An aspartate, its charged side chain carried on a β-strand, marks this site on the target, a thioesterase domain-containing protein. The rest of the site mixes glutamates, basic residues and hydrophobic patches. All structures and binding effects described here were predicted by computation, and none was measured in a laboratory.

Target: MTEPLDIAALSGVEQLRLGLKGGFVAPIARTVGFDLTEVEEGRVVFEAVPTAAVYNPLGSVHGGWIATVLDSACGCVVHSTLRSGQTYTTLELKTVFHKALSAGTPVRAEGRIVQAGRRAAFAEADLKGLDGRLYATATSTCLVMER

Starting nanobody, numbered sequentially along its chain: EVQLVESGGGLVQPGGSLRLSCAASGFKFIAKSMSWVRQAPGKGLEWIGRIGLVGNTDYNPSLKSLVTISRDNSKNTLYLQMNSLRAEDTATYYCARLFSYLDPETLEFSLEFEYWGQGTTVTVSS

Backbone model:
Amino acid sequence: MTEPLDIAALSGVEQLRLGLKGGFVAPIARTVGFDLTEVEEGRVVFEAVPTAAVYNPLGSVHGGWIATVLDSACGCVVHSTLRSGQTYTTLELKTVFHKALSAGTPVRAEGRIVQAGRRAAFAEADLKGLDGRLYATATSTCLVMER
Amino acid sequence: EVQLVESGGGLVQPGGSLRLSCAASGFKFIAKSMSWVRQAPGKGLEWIGRIGLVGNTDYNPSLKSLVTISRDNSKNTLYLQMNSLRAEDTATYYCARLFSYLDPETLEFSLEFEYWGQGTTVTVSS
Repeated sequence: MTEPLDIAALSGVEQLRLGLKGGFVAPIARTVGFDLTEVEEGRVVFEAVPTAAVYNPLGSVHGGWIATVLDSACGCVVHSTLRSGQTYTTLELKTVFHKALSAGTPVRAEGRIVQAGRRAAFAEADLKGLDGRLYATATSTCLVMER
Repeated sequence: EVQLVESGGGLVQPGGSLRLSCAASGFKFIAKSMSWVRQAPGKGLEWIGRIGLVGNTDYNPSLKSLVTISRDNSKNTLYLQMNSLRAEDTATYYCARLFSYLDPETLEFSLEFEYWGQGTTVTVSS
């Protein structure tokens, strides 16, 4: 389906809400397997169930997969704070791994804005199981720009 | 090979109810959010709603009071419950995995089918 709406006139959170209808899927999300499922200004949630295809050679979910999901949560939450005419890019992502994650474990990556300034936005995210078990956290700095 | 097979369509009187099912195979159903869409005769596709991995739902506002989406991950099955059906609800109903894409340079938004079924036809007629 194609939607001919003038998306450029929408705020960042309005753009994300439109994408939510199909599960907003940047090409990376399709490739590595996670979905955007909740959107508010300043808060987003991605959900995923990793498979063994994203394991490291030692038999747990690769830190790179975890970092990819958390990067997306941080970037997406910055996106949710943008006004029409703004864009952003990631300058820094720091990921801390707290517990090993096994395939088949449903997880939620919740991104939250820390500060949304005119030029810099700061976000944080956590990756938790449905039981609240913490697997990883991240912080991120993004540059905010006019298009 | 990915398969989505809808069933439960048929003829129903106005005001009636119907439950559609979608049997999924060939992909990790529990790891995917899933959607229902419909197409009335001679019309374009209309999004009905979606359900996430933990059962959270989001619906087309014009249909929200008439439909309920649920899933049974143990049976790899997606459901659409429809109530208070009207003649305008006559359509082919599809179970789908949708893919949304926003081009950051052009700011154009598209919604594509990653997987979808053959559909099941619902006719609401007195």

That aspartate, Asp35, was held by the binder's Ser33 in CDR1 and Arg97 in CDR3. CDR2 lay against the target's Leu20 and Glu47, while CDR3 also reached Ile7, Arg30 and Arg147. Each step swapped binder residues in the parent sequence, the best design so far, and was compared with it. Only improvements were carried forward.

## Step 1: S33K and L111Y

Swapping in S33K and L111Y sharply reduced predicted binding. Ser33 had hydrogen-bonded to target Asp35 through both backbone and side chain, whereas Leu111 in CDR3 only grazed target Gly22. The variant could not be placed reliably. Lysine may have been too long despite its complementary charge, though neither swap was isolated.

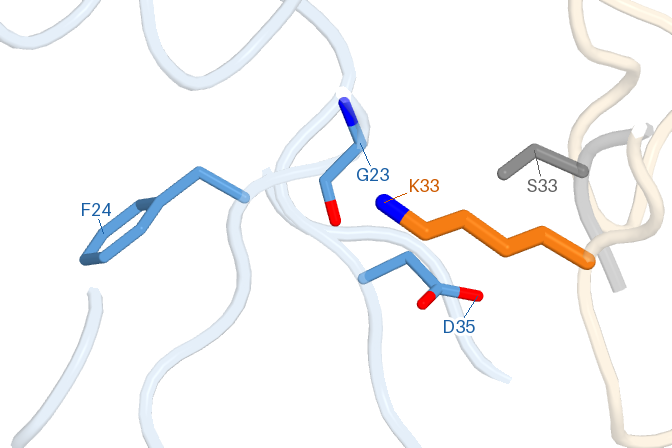
S33K is shown with the old side chain gray, the new one orange, and target Gly23, Phe24 and Asp35 blue. The close-ups each come from a single predicted structure, whose polar contacts are dashed; some don't hold up in repeat predictions, and the text doesn't count them.

## Step 2: S33R and R97H

S33R with R97H was expected to reduce affinity. Both partners of target Asp35 were replaced, and no trustworthy complex emerged. Histidine is shorter than arginine and mostly neutral, and an arginine at position 33 probably could not rebuild the salt bridge.

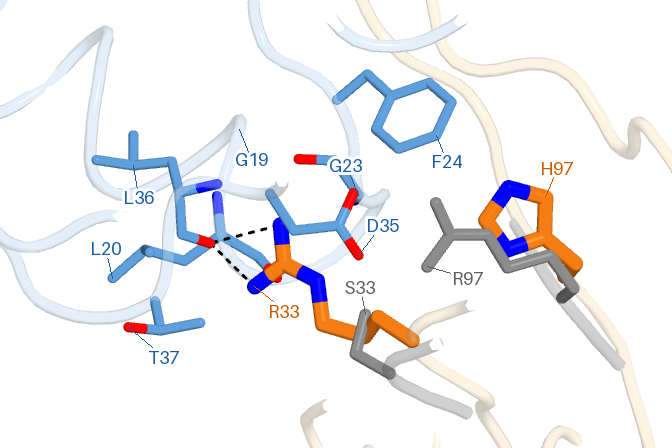
S33R and R97H appear with target Leu20, Phe24 and Asp35.

## Step 3: F99W and S100A

The CDR3 swaps F99W and S100A improved predicted binding and entered the parent sequence. Tryptophan kept phenylalanine's contacts with target Val25 and Arg30 and added Ala26 and Pro27. Alanine gave up serine's side-chain hydrogen bonds but nestled against target Gly19, Gly22 and Phe24, bonding backbone to backbone with Gly22 and Val25. Broader packing from either swap could explain the gain.

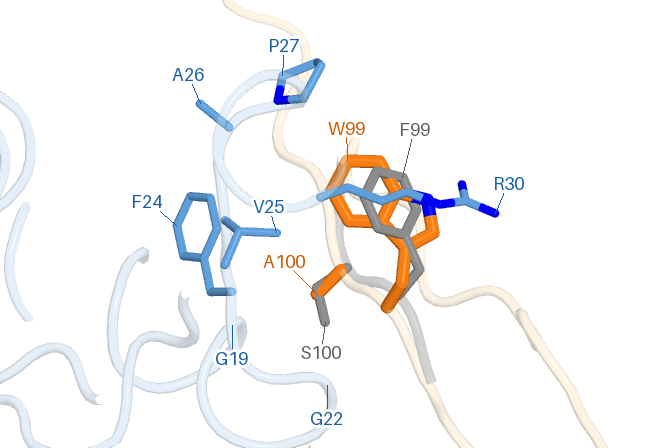
F99W and S100A are drawn with target Gly22, Val25 and Arg30.

## Step 4: N56R and W99Y

Predicted binding was essentially unchanged by N56R and W99Y. In CDR2, arginine turned a glancing contact with target Glu38 into a salt bridge, while tyrosine lost tryptophan's reach to target Ala26 and Pro27. The effects may have cancelled.

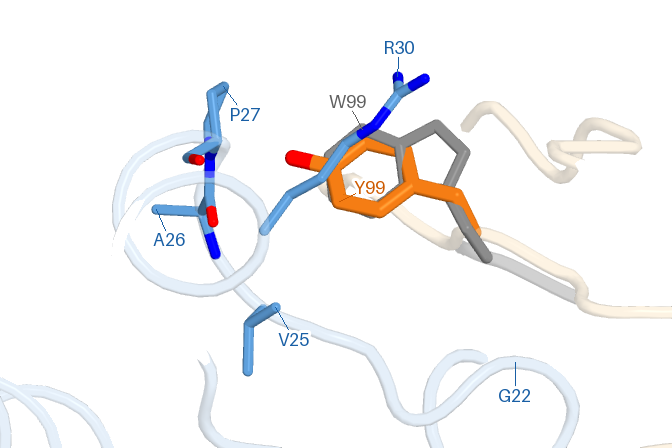
W99Y appears beside target Val25, Ala26, Pro27 and Arg30.

## Step 5: R97N and L111V

Together, R97N and L111V greatly reduced predicted binding. In the parent sequence, Arg97 paired with target Asp35 and Leu111 rested on target Lys21. The variant had no dependable placement, but a short, neutral asparagine cannot form a salt bridge, which made it a likely contributor.

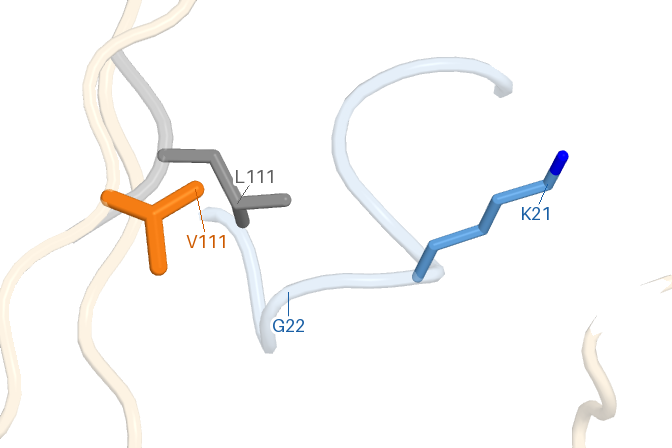
L111V is shown with target Lys21 and Gly22.

## Step 6: W99R

W99R alone was expected to reduce affinity severely. Tryptophan had covered target Val25, Ala26, Pro27 and Arg30, and its replacement left the binding geometry uncertain. Arginine presumably suited this patch poorly because it removed a broad ring and brought positive charge toward Arg30.

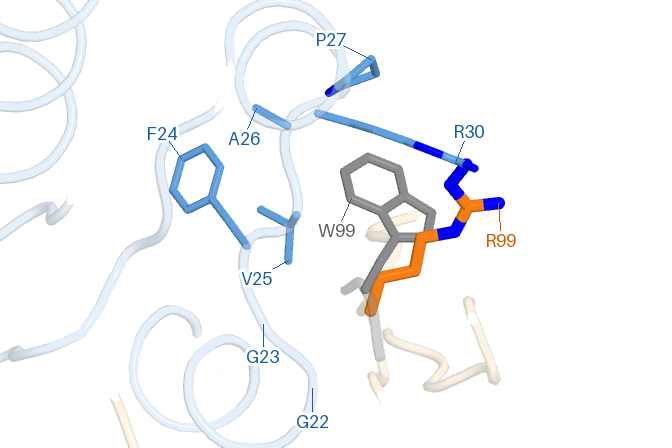
W99R is drawn among target Val25, Pro27 and Arg30.

## Step 7: P104L

With P104L in CDR3, predicted binding improved, and the swap was kept. Leucine preserved the backbone hydrogen bond to target Arg147 and added packing against target His79 and Tyr88. Nearby, binder Tyr101 gained a hydrogen bond to target Arg30. The longer hydrophobic side chain probably reached surface that proline could not, and removing proline's constraint may have let the loop settle.

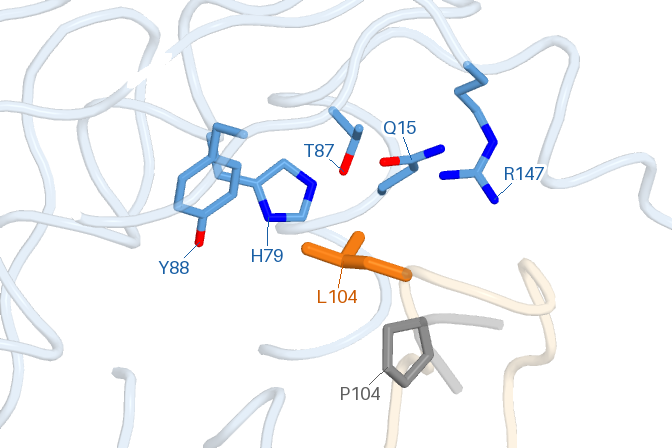
P104L appears with target His79, Tyr88 and Arg147.

## Step 8: L111Q

L111Q left predicted binding about the same. Leucine's packing against target Lys21 faded to a light touch, while CDR2 picked up contacts with target Glu38 and Arg108. Position 111 therefore seemed not to require a hydrophobic residue.

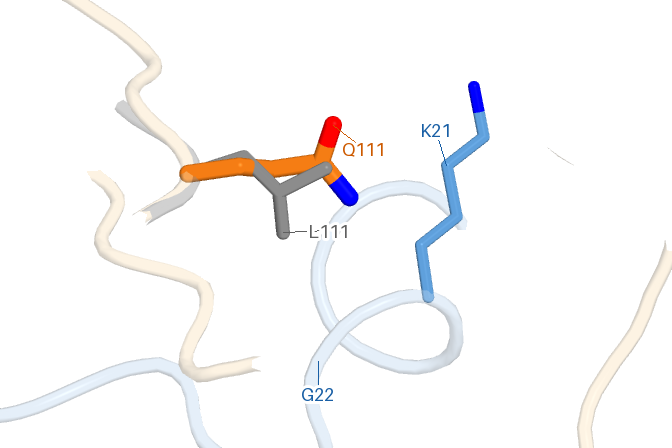
L111Q is shown beside target Lys21 and Gly22.

## Step 9: R97K and L102D

A large reduction in predicted binding followed R97K and L102D, and the new contacts could not be assigned. Lysine retained the charge facing target Asp35 but lacked arginine's forked hydrogen-bonding group. Aspartate put a charge where Leu102 had leaned on target Gln15. Either could have been responsible.

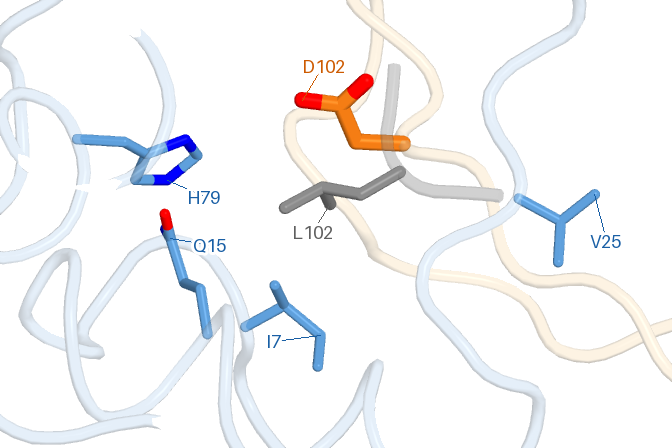
L102D is drawn with target Ile7, Gln15, Val25 and His79.

## Step 10: L53I and F109I

L53I in CDR2 and F109I in CDR3 strongly reduced predicted binding. Both positions kept their target partners: Glu47 and Ala48 for Ile53, Ile7 and Leu18 for Ile109. Elsewhere, binder Ser35 and Arg50 lost hydrogen bonds to the target backbone at Lys21 and Thr37. The local contacts did not explain the loss, though β-branched side chains may have shifted the fit.

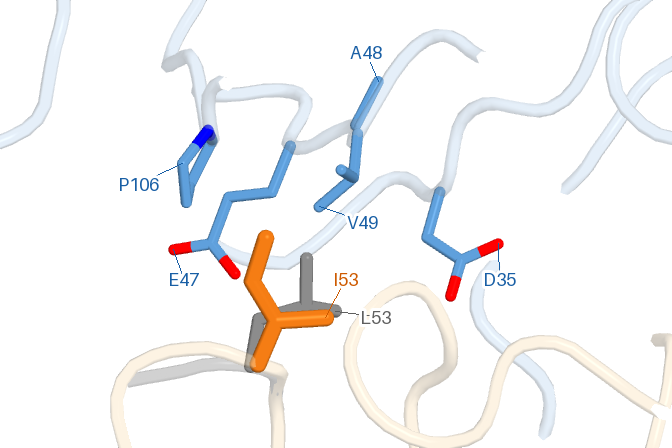
L53I appears with target Asp35, Glu47 and Ala48.

## Step 11: S33F and L53I

Combining S33F with L53I was expected to reduce affinity greatly, and no reliable structure resulted. Phenylalanine is bulky and lacks the hydroxyl that serine offered target Asp35. L53I, shared with the previous step, may also have contributed.

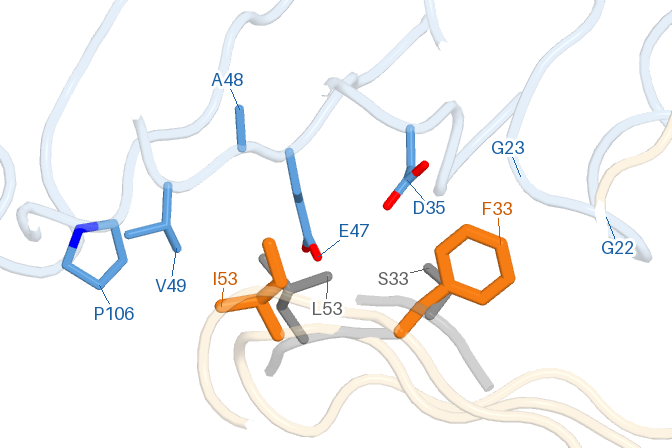
S33F and L53I are shown with target Asp35, Glu47 and Ala48.

## Step 12: W99D and T106E

Predicted binding was much reduced with W99D and T106E, and the complex could not be modelled with confidence. Trp99 had by then settled against target Ala29 and Arg30, while Thr106 in CDR3 merely brushed target Arg147. Acids near arginines can look attractive, but here they apparently could not make up for the lost ring.

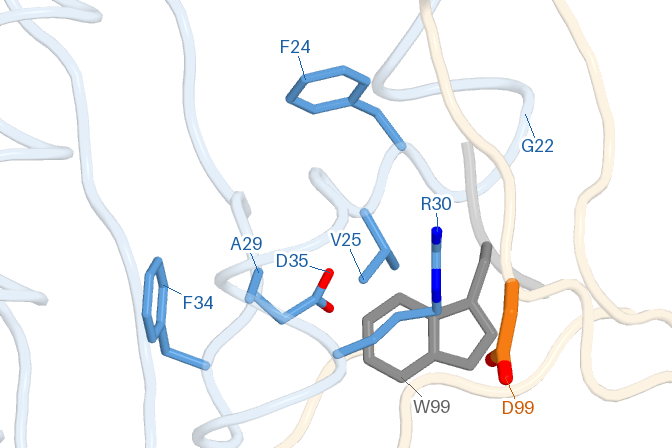
W99D is drawn beside target Val25, Ala29 and Arg30.

## Step 13: V54F and L107F

V54F and L107F were expected to enhance affinity, and both joined the parent sequence. In CDR2, Phe54 kept valine's contacts with target Glu47 and Leu130 and extended to Pro106 and Arg108. In CDR3, Phe107 met target Ile7, Ala8 and Arg147, as leucine had. Flat rings can pack well on hydrophobic residues and along arginine side chains, although the two contributions were not separated.

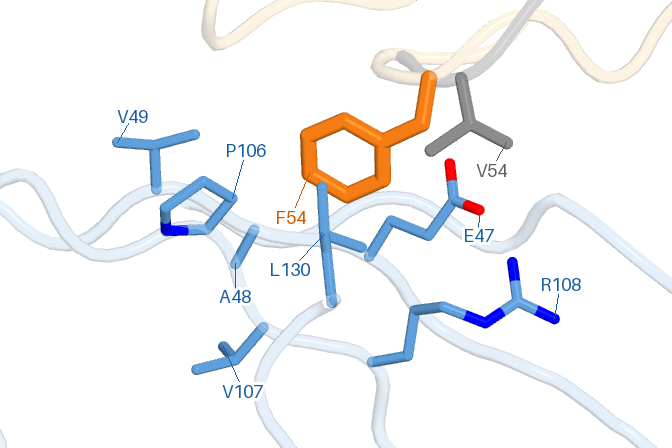
V54F appears among target Glu47, Pro106, Arg108 and Leu130.

## Step 14: L53V and F107G

The pair L53V and F107G reduced predicted binding. Val53 kept its backbone hydrogen bond to target Glu47 but lost leucine's packing on Asp35, Glu47 and Ala48. Gly107 scarcely reached target Ile7. Both smaller residues probably left useful surface uncovered.

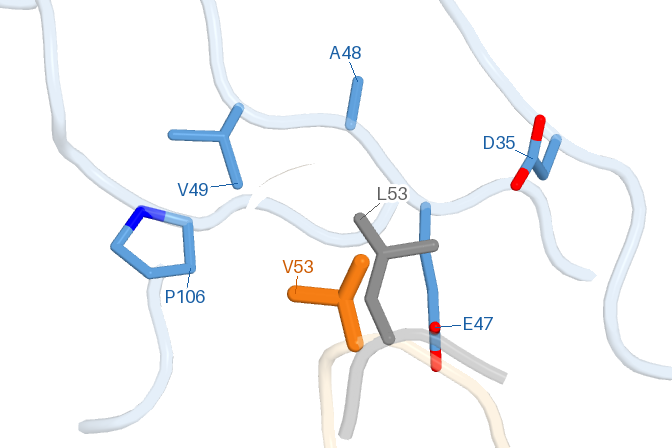
L53V is shown with target Asp35, Glu47 and Ala48.

## Step 15: S35A and N56D

After S35A and N56D, predicted binding was steeply reduced. Ser35 in CDR1 and Asn56 had hydrogen-bonded to the target backbone at Lys21 and Thr37, respectively. The variant's own contacts were uncertain, but repulsion between Asp56 and target Glu38 was a plausible cause.

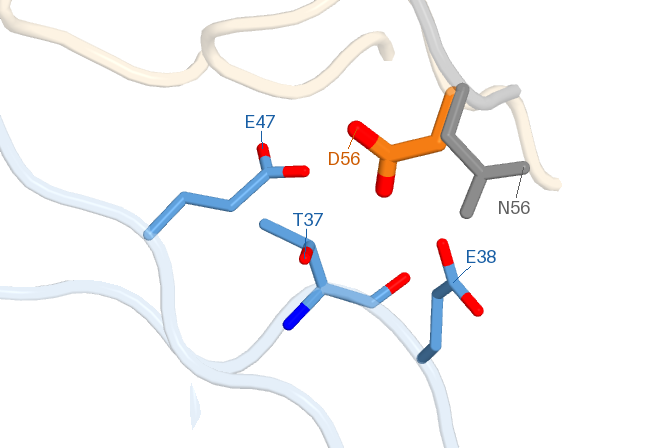
N56D, laid onto the earlier design's pose, appears with target Thr37, Glu38 and Glu47.

## Step 16: S35V

S35V on its own left predicted binding virtually unchanged. Serine's hydrogen bond to the backbone of target Lys21 disappeared, and the binder's framework Trp47 formed one instead. The hydroxyl thus seemed dispensable, which pointed toward N56D in the previous step.

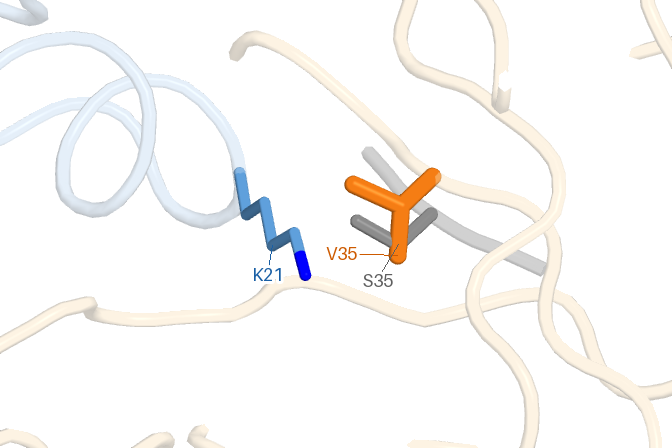
S35V is drawn next to target Lys21.

## Step 17: L53V and W99Y

L53V with W99Y was expected to reduce affinity markedly. Val53 traded leucine's packing for a contact with target Val49, Tyr99 lay on target Val25 as well as Arg30, and binder Ser33 lost its backbone hydrogen bond to target Asp35. Tyrosine's tolerance in step 4 made valine the likelier cause, unless Arg56 had masked a cost there.

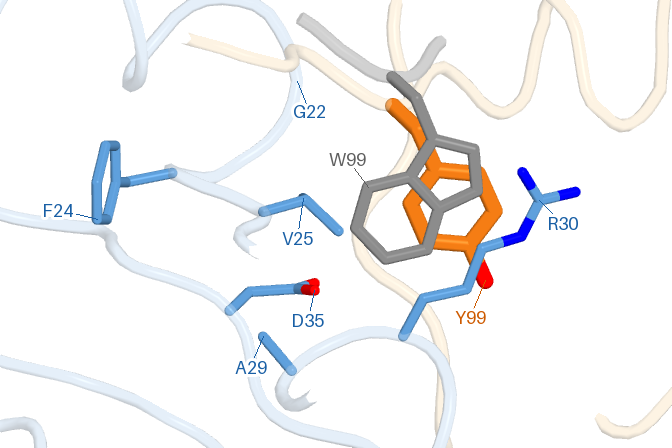
W99Y appears with target Val25, Arg30 and Asp35.

## What the predictions favored

The best design carried F99W, S100A, P104L, V54F and L107F, and its predicted binding was greatly improved over the start.

Final nanobody: EVQLVESGGGLVQPGGSLRLSCAASGFKFIAKSMSWVRQAPGKGLEWIGRIGLFGNTDYNPSLKSLVTISRDNSKNTLYLQMNSLRAEDTATYYCARLWAYLDLETFEFSLEFEYWGQGTTVTVSS

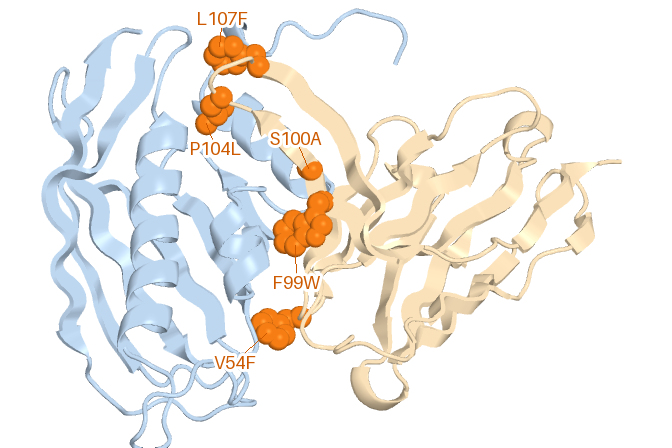
The final complex shows the target in pale blue, the binder in pale orange, and side chains that differ from the start as orange spheres.

The predictions favored a binder that met target Asp35 with a small hydrogen-bonding Ser33 and a salt-bridging Arg97, although neither was swapped alone. Around that polar anchor they favored broad packing: Trp99 on target Arg30, Leu53 and Phe54 around target Glu47, Leu104 on target His79, and Leu102, Phe107 and Phe109 around target Ile7. A small Ala100 fitted close to the target backbone, while binder positions 35 and 111 tolerated some change.

The swaps to avoid, mostly judged from pairs, were charge at binder position 99, bulk at 33, replacement of Arg97, β-branching at 53, acids at 56 or 102, and smaller side chains at 107 or 109.